The target was a DUF192 domain-containing protein from Castellaniella sp., and the sequence used may represent one domain of it. Its site comprised a strand with its flanking loops, a short helix and part of the N-terminal region. All structures and binding effects described here were computed, and none was measured.

Target sequence: MTTSYLPRLTRAMTLAAIAAAAPAVAQNPLPEQALRVGPHTIRVERADTPYTQSQGLMYRHDLDEDAGMLFEFDATDTLCFWMKNTLIPLSIAFIHEQRIVDIQDMQPLTTESHCSAYPANQALEMNQGWFARHGIRVGDPIGKIPSVPPTPSGPGALNRDFAPQSPN

Starting minibinder, 79 residues: MKEYKVVFTFFDEKGNKEVLPGGPDEDDDEEIDEIVKMVGGYFKAYLVDENGKVLSEKEAPNTKEKIKEVIEEFEKEVE

Predicted structure:
Amino acid sequence: MTTSYLPRLTRAMTLAAIAAAAPAVAQNPLPEQALRVGPHTIRVERADTPYTQSQGLMYRHDLDEDAGMLFEFDATDTLCFWMKNTLIPLSIAFIHEQRIVDIQDMQPLTTESHCSAYPANQALEMNQGWFARHGIRVGDPIGKIPSVPPTPSGPGALNRDFAPQSPN
Amino acid sequence: MKEYKVVFTFFDEKGNKEVLPGGPDEDDDEEIDEIVKMVGGYFKAYLVDENGKVLSEKEAPNTKEKIKEVIEEFEKEVE
Repeated sequence: MTTSYLPRLTRAMTLAAIAAAAPAVAQNPLPEQALRVGPHTIRVERADTPYTQSQGLMYRHDLDEDAGMLFEFDATDTLCFWMKNTLIPLSIAFIHEQRIVDIQDMQPLTTESHCSAYPANQALEMNQGWFARHGIRVGDPIGKIPSVPPTPSGPGALNRDFAPQSPN
Repeated sequence: MKEYKVVFTFFDEKGNKEVLPGGPDEDDDEEIDEIVKMVGGYFKAYLVDENGKVLSEKEAPNTKEKIKEVIEEFEKEVE
């Protein structure tokens, strides 16, 4: 199956106005967000649109040890991923209800599907082996770290309206 | 000239959502044939602008003919 994919054949461009071809370069880095994985904190780019999910980590040459990509979907499905045009070895954790339900290693430049063993609505890609090196296992929690709250503004912040973080 | 891209999401006959970064290249018939064989089912396709904004969306059975047909339809939408 995988030997039938020859990525170099995809460069025969015949259309100028629209291309369904994968980009030749990595997408620009997406905004990063802190994510808790068990007791650890990592930085993730969020792939939460059809476009960002279609690009993923393709053509990236490296990924910092504690950096990853969090794919977020609107519905819970059995999710399947491949490694077309993906140059670095990755591990993927499939996530349902803020818990890891499955972890798999994926080899660069392969097109076999890696499907979650259980329904999931998020997937986290990290450098291959990251979960094992950090003692992360199926069942471990995943959670977003709350952003810093906005500074209270206006005359009511002290005397009239109590912000939740300042309960005088 | 503005750049447009077509992005595909595939759904197989078992209900699995196939997240296939890179998707099929429209001029690589062998890749399209392999995706159709591997996944089956149907697809959703999105016409996106240079900023990733979805301009149009279509879905169809996952066949080579429909993949190419949807791309041609999107091309007409931006002419």

The binder's second strand paired through backbone hydrogen bonds with target Thr78 and Cys80. Its first helix and the preceding loop met target Trp82 and Lys84, while its first and third strands faced target Pro50 and Tyr51. Each variant was made from the running best, initially the starting design, and compared with it.

Variant 1, E31A, was predicted to impair binding severely. Binder Glu31, in the first helix, had rested against target Lys84 and formed a salt bridge with it. Alanine offered neither the charge nor the reach, which may explain why no reliable pose emerged.

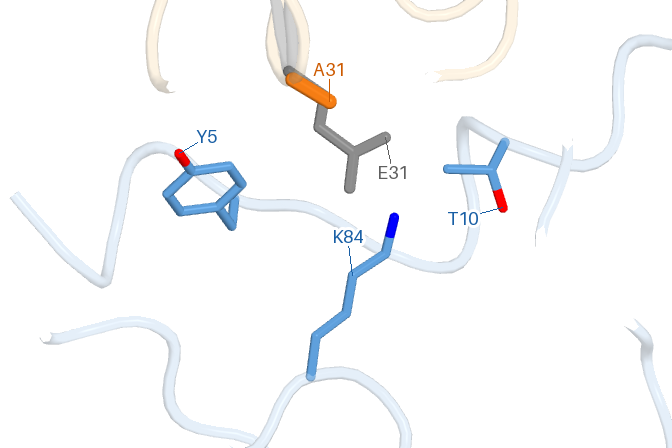
E31A is overlaid on the earlier pose near target Lys84, with the old side chain gray, the new one orange and target residues blue. Here and below, any dashes link polar atoms that lie close in one sampled model; the description keeps to bonds found in a majority of the models.

Variant 2 combined D25L, E26Q and E31Q, and predicted affinity fell steeply. Binder Asp25, in the loop, and Glu31 had both formed salt bridges with target Lys84, whereas Glu26 had only grazed the target. The model could not place the variant confidently. Neutralizing both partners of the lysine was a plausible cause, though the edits were not separated.

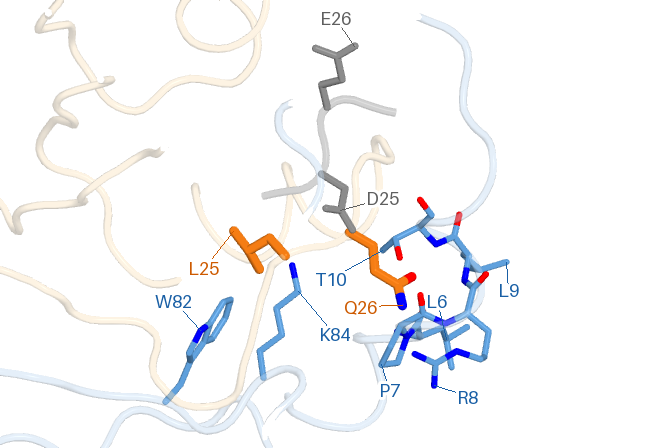
D25L and E26Q are overlaid on the earlier pose near target Arg8, Trp82 and Lys84.

With V19A, L20F and P21Y, variant 3 was far less likely to bind, by the model. Binder Val19, in the pairing strand, had touched target Phe73 and Phe81, and the following loop residues Leu20 and Pro21 had met target Trp82 and Met58, respectively. Shrinking one side chain and enlarging two may have spoiled this hydrophobic fit, and the pose became uncertain.

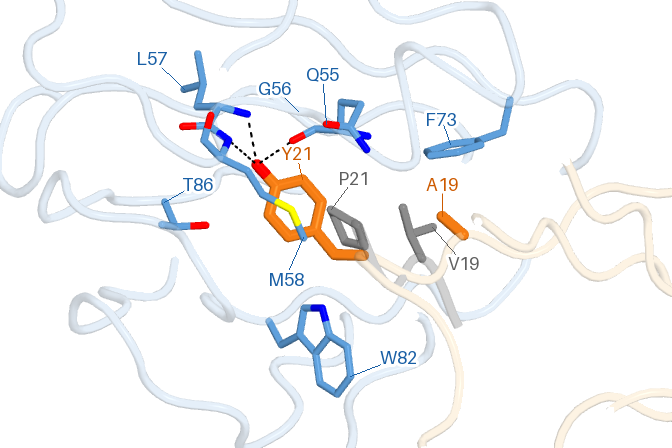
P21Y and V19A are shown with target Met58, Phe73 and Trp82.

Variant 4 carried K5N, L20F and D25S, which together were predicted to weaken binding greatly. Binder Lys5, in the first strand, had lain against target Tyr51. The edits shortened that side chain, added bulk beside target Trp82 and removed a charge facing target Lys84. No dependable pose remained to distinguish their effects.

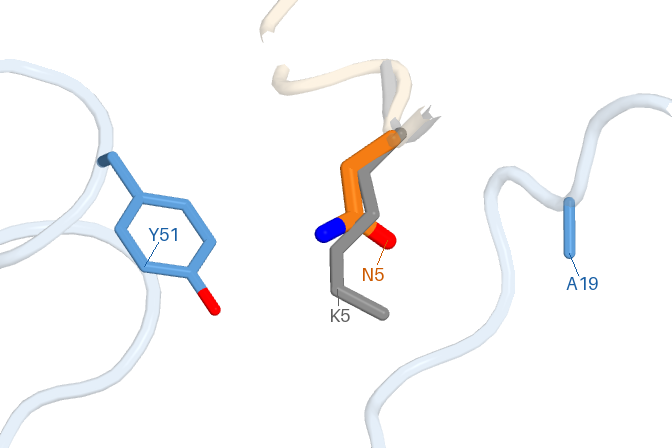
K5N is overlaid on the earlier pose beside target Ala19 and Tyr51.

In variant 5, E31R, predicted affinity decreased sharply. Arginine put a positive charge where glutamate had paired with target Lys84, and the binder found no settled position. Since alanine had fared badly too, losing the acid could explain both results without invoking repulsion.

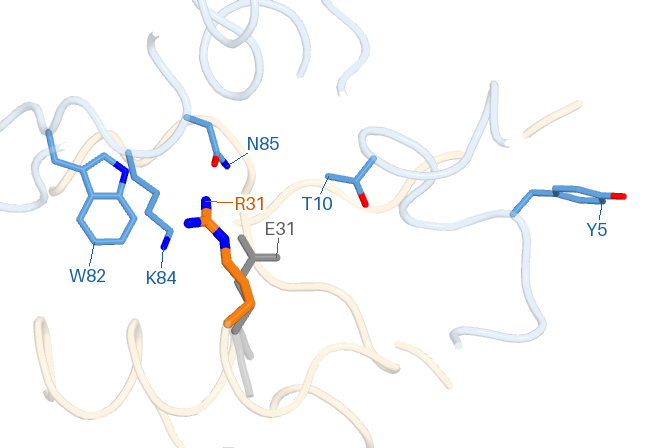
E31R is shown with target Trp82, Lys84 and Asn85.

Variant 6, D25L alone, was predicted to impair binding heavily. Binder Asp25 had touched target Ala21 and supplied the other salt bridge to target Lys84. Leucine could not pair with a charge, and no credible pose was found. At this stage, neither acid seemed able to cover for the other.

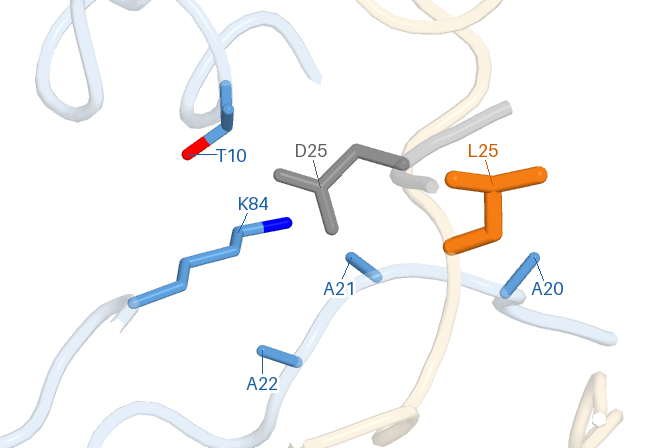
D25L is overlaid on the earlier pose near target Ala21 and Lys84.

V19I, P24F and E34F made variant 7 much less likely to bind, by the model. Binder Val19 had sat against target Phe73 and Phe81, while loop residue Pro24 had merely brushed target Ala20 and helical Glu34 had held no lasting contact. Isoleucine might have crowded the strand pairing, but with two new phenylalanines and an unreliable pose, the cause stayed open.

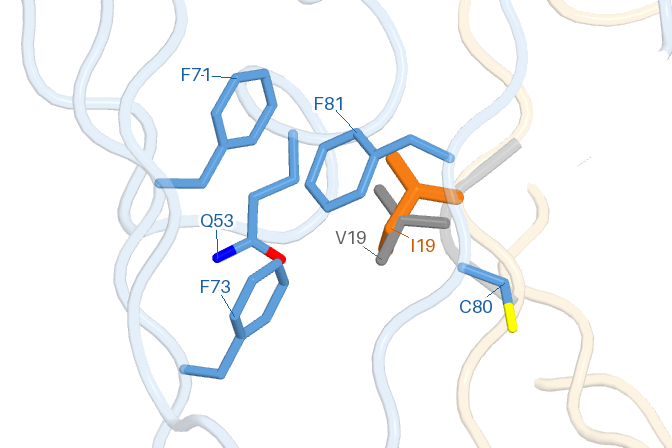
V19I is shown with target Phe71, Phe73 and Phe81.

Variant 8, L20Q, was predicted to weaken binding. Binder Leu20 had leaned on the indole ring of target Trp82. Polar glutamine was presumably a poorer partner for that surface, although the pose was too uncertain to confirm this.

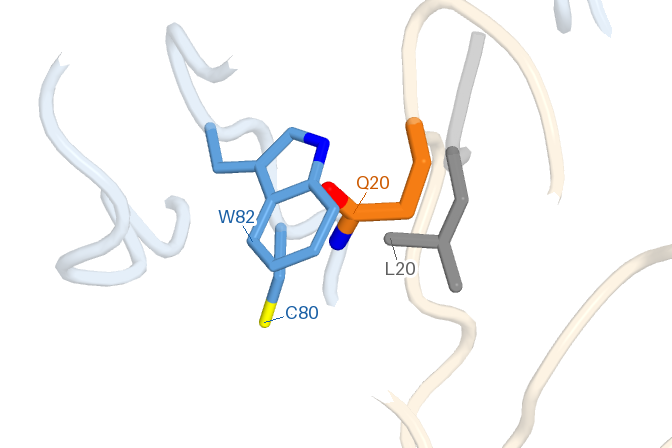
L20Q is shown beside target Cys80 and Trp82.

Variant 9 brought together V7A, K17R and E75K, and predicted affinity rose substantially. In the pairing strand, binder Arg17 kept the lysine's contacts with target Phe73 and Leu79 and its backbone bonds, and added salt bridges to target Asp74 and Asp77. Its broad guanidinium group probably suited this acidic loop. In the first strand, binder Ala7 retained target Pro50 but gave up Tyr51 and Ser54, and in the second helix, binder Lys75 lost the glutamate's contact with target Ile18. Binder Val19 also gained a backbone bond to target Trp82. No edit could be credited alone, and all three entered the running best.

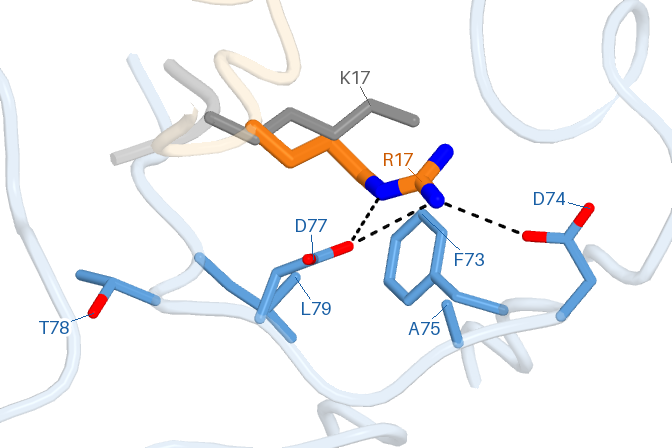
K17R is shown with target Phe73, Asp74, Asp77 and Leu79.

For variant 10, with K5R, R17N and I35V, predicted affinity dropped steeply. Asparagine lacked the length and charge with which binder Arg17 had engaged target Asp74 and Asp77. The other edits altered the contact with target Tyr51 and trimmed a first-helix side chain on target Trp82. Any of these could have contributed to the lack of a convincing pose.

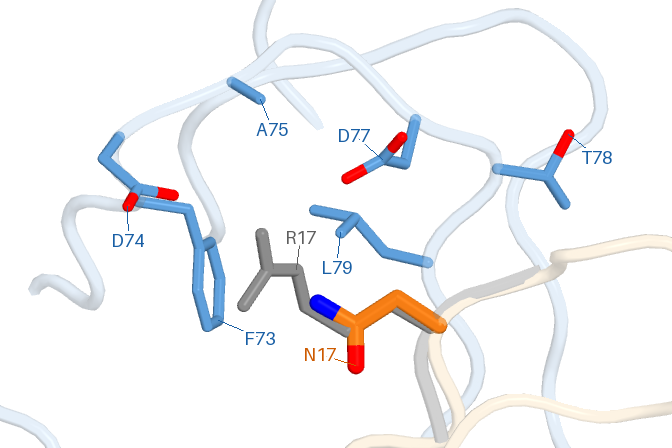
R17N is overlaid on the earlier pose near target Phe73, Asp74 and Asp77.

Variant 11, V54L, was predicted to impair binding. Binder Val54, in a loop, had touched target Pro50, whereas leucine met Pro155 and Phe162 in the target's proline-rich tail. That probably flexible segment may have been a poor substitute for the helix.

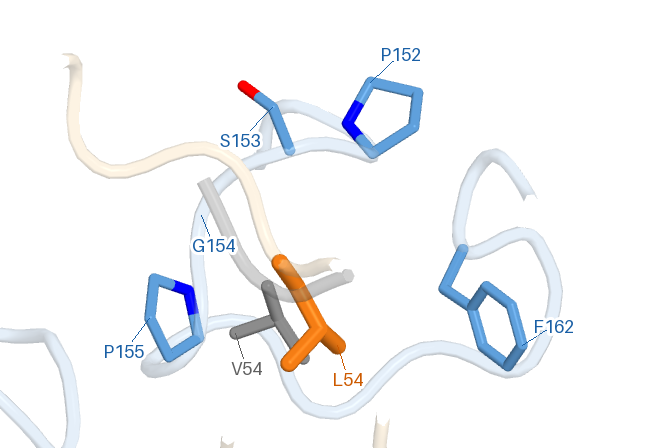
V54L is shown near target Pro155 and Phe162, with the old binder overlaid on the new pose.

Variant 12 contained R17E, D28E and V54S, and its predicted affinity decreased greatly. Binder Glu17 would have brought a negative charge toward target Asp74 and Asp77, making repulsion a reasonable suspect. However, serine also replaced the valine on target Pro50, while the edit at loop residue Asp28 affected no stable contact. The model gave no trustworthy placement.

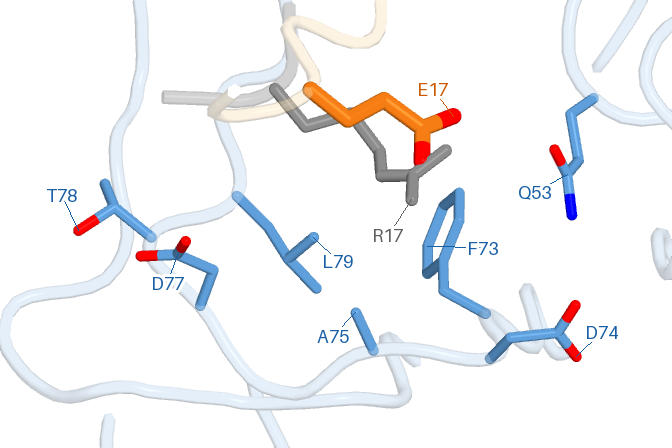
R17E is shown with target Phe73, Asp74 and Asp77.

A7P, P21A and I35M left variant 13 less likely to bind, by the model. The pose moved, and binder Pro7 reached target Tyr51 as well as Pro50. Binder Ala21 touched target Met58 and kept the backbone bond to Trp82 but lost the one to Asn85. Binder Met35 did not maintain the isoleucine's contact with target Trp82, binder Val19 lost its backbone bond there, and binder Val48 left target Tyr51. These losses apparently outweighed the gains.

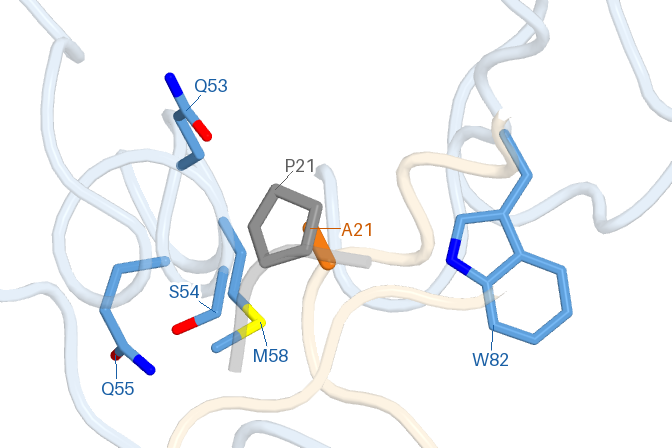
P21A is shown with target Ser54, Met58 and Trp82.

With Y46W in variant 14, predicted affinity fell. Tyrosine and tryptophan at this third-strand position both rested on target Pro50, so the contacts did not explain the decline.

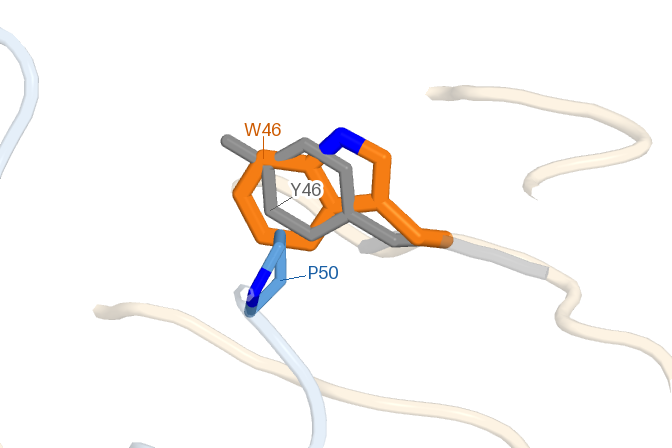
Y46W is shown beside target Pro50.

Variant 15, K5Y, was predicted to strengthen binding. Binder Tyr5 kept the lysine's contact with target Tyr51 and added target Pro155 as the pose shifted. An aromatic ring may have offered those rings a better surface than a flexible lysine did. The edit joined the running best.

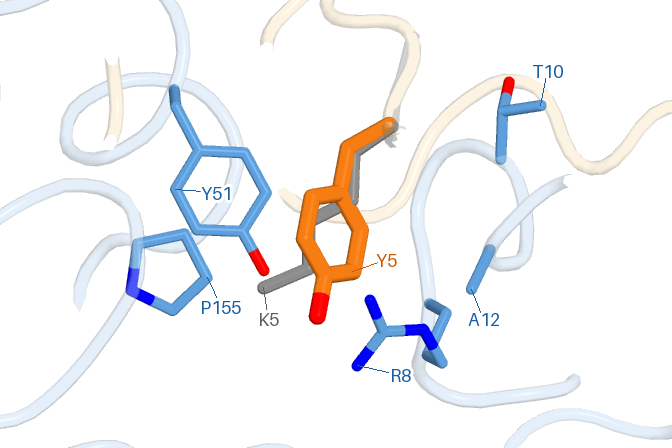
K5Y is shown near target Tyr51 and Pro155, with the old binder overlaid on the new pose.

Variant 16, with G22F, N51D and V54I, was predicted to weaken binding drastically. Binder Gly22 had made a backbone hydrogen bond with target Ser54, while binder loop residues Asn51 and Val54 had little or no contact in the running best. The close approach may have depended on glycine's small size and flexibility, but the edit was not isolated and the pose was unresolved.

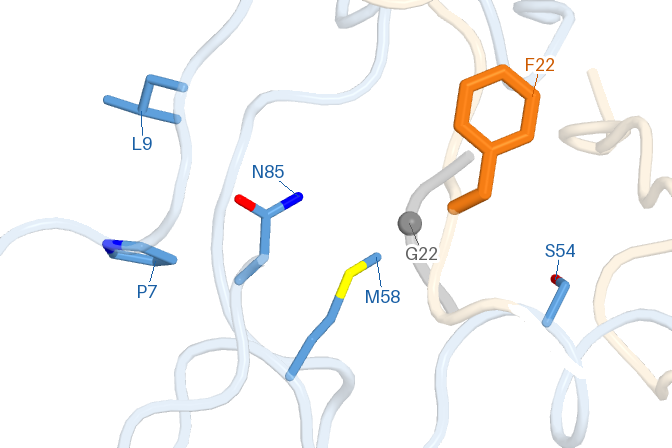
G22F is shown with target Ser54, Met58 and Asn85.

Variant 17, E18Y, was predicted to improve binding. In the pairing strand, binder Tyr18 stayed against target Cys80 but lacked the glutamate's hydrogen bond to target Ser113, and the pose shifted. The ring may have covered the cysteine better, though no new contact accounted for the gain. This variant became the running best.

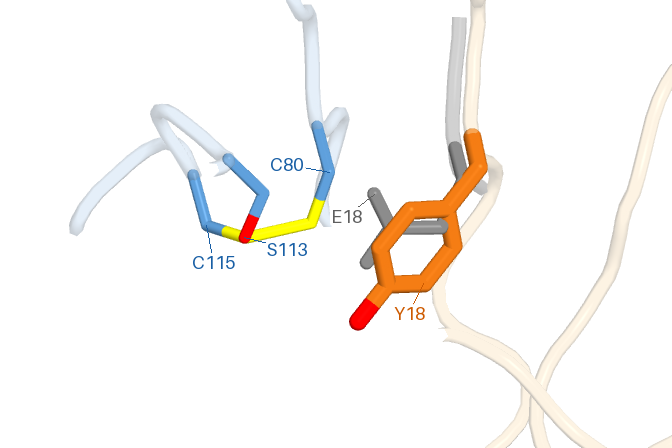
E18Y is shown with target Cys80, Ser113 and Cys115.

The best design overall carried K5Y, V7A, K17R, E18Y and E75K. Its modelled interface was confident, and its predicted affinity was far above that of the start.

Final sequence: MKEYYVAFTFFDEKGNRYVLPGGPDEDDDEEIDEIVKMVGGYFKAYLVDENGKVLSEKEAPNTKEKIKEVIEEFKKEVE

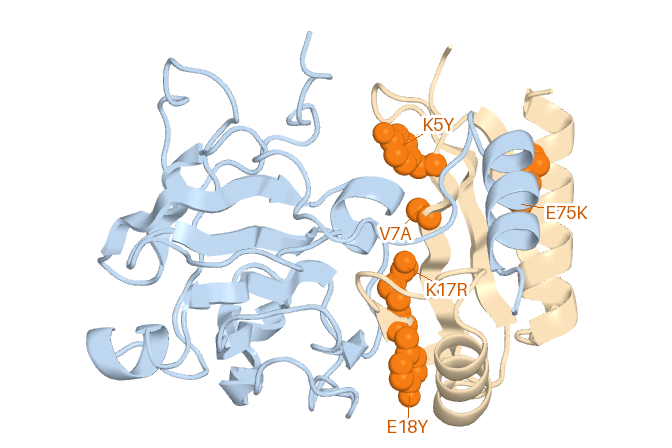
The final complex is shown with the target pale blue, the binder pale orange and the side chains that differ from the start as orange spheres.

The predictions favored a binder strand paired with target Thr78, Cys80 and Trp82, bearing Arg17 toward target Asp77, Tyr18 over target Cys80 and Val19 against target Phe71, Phe73 and Phe81. Binder Pro21 and Gly22 continued the backbone bonding, and hydrophobic Leu20, Ile35 and Met38 covered target Trp82. Target Lys84 called for acidic partners at binder positions 31 and 25, although only Glu31 kept its salt bridge in the final model. Against target Pro50 and Tyr51, the favored binder residues were Tyr5, a small Ala7, Tyr46, Val48 and Val54.

Single edits argued against removing either acid, putting polar glutamine at binder position 20, or enlarging positions 46 and 54. Less certainly, since the evidence came from combined edits, the predictions disfavored a short or acidic side chain at binder position 17 and added bulk from positions 19 to 22.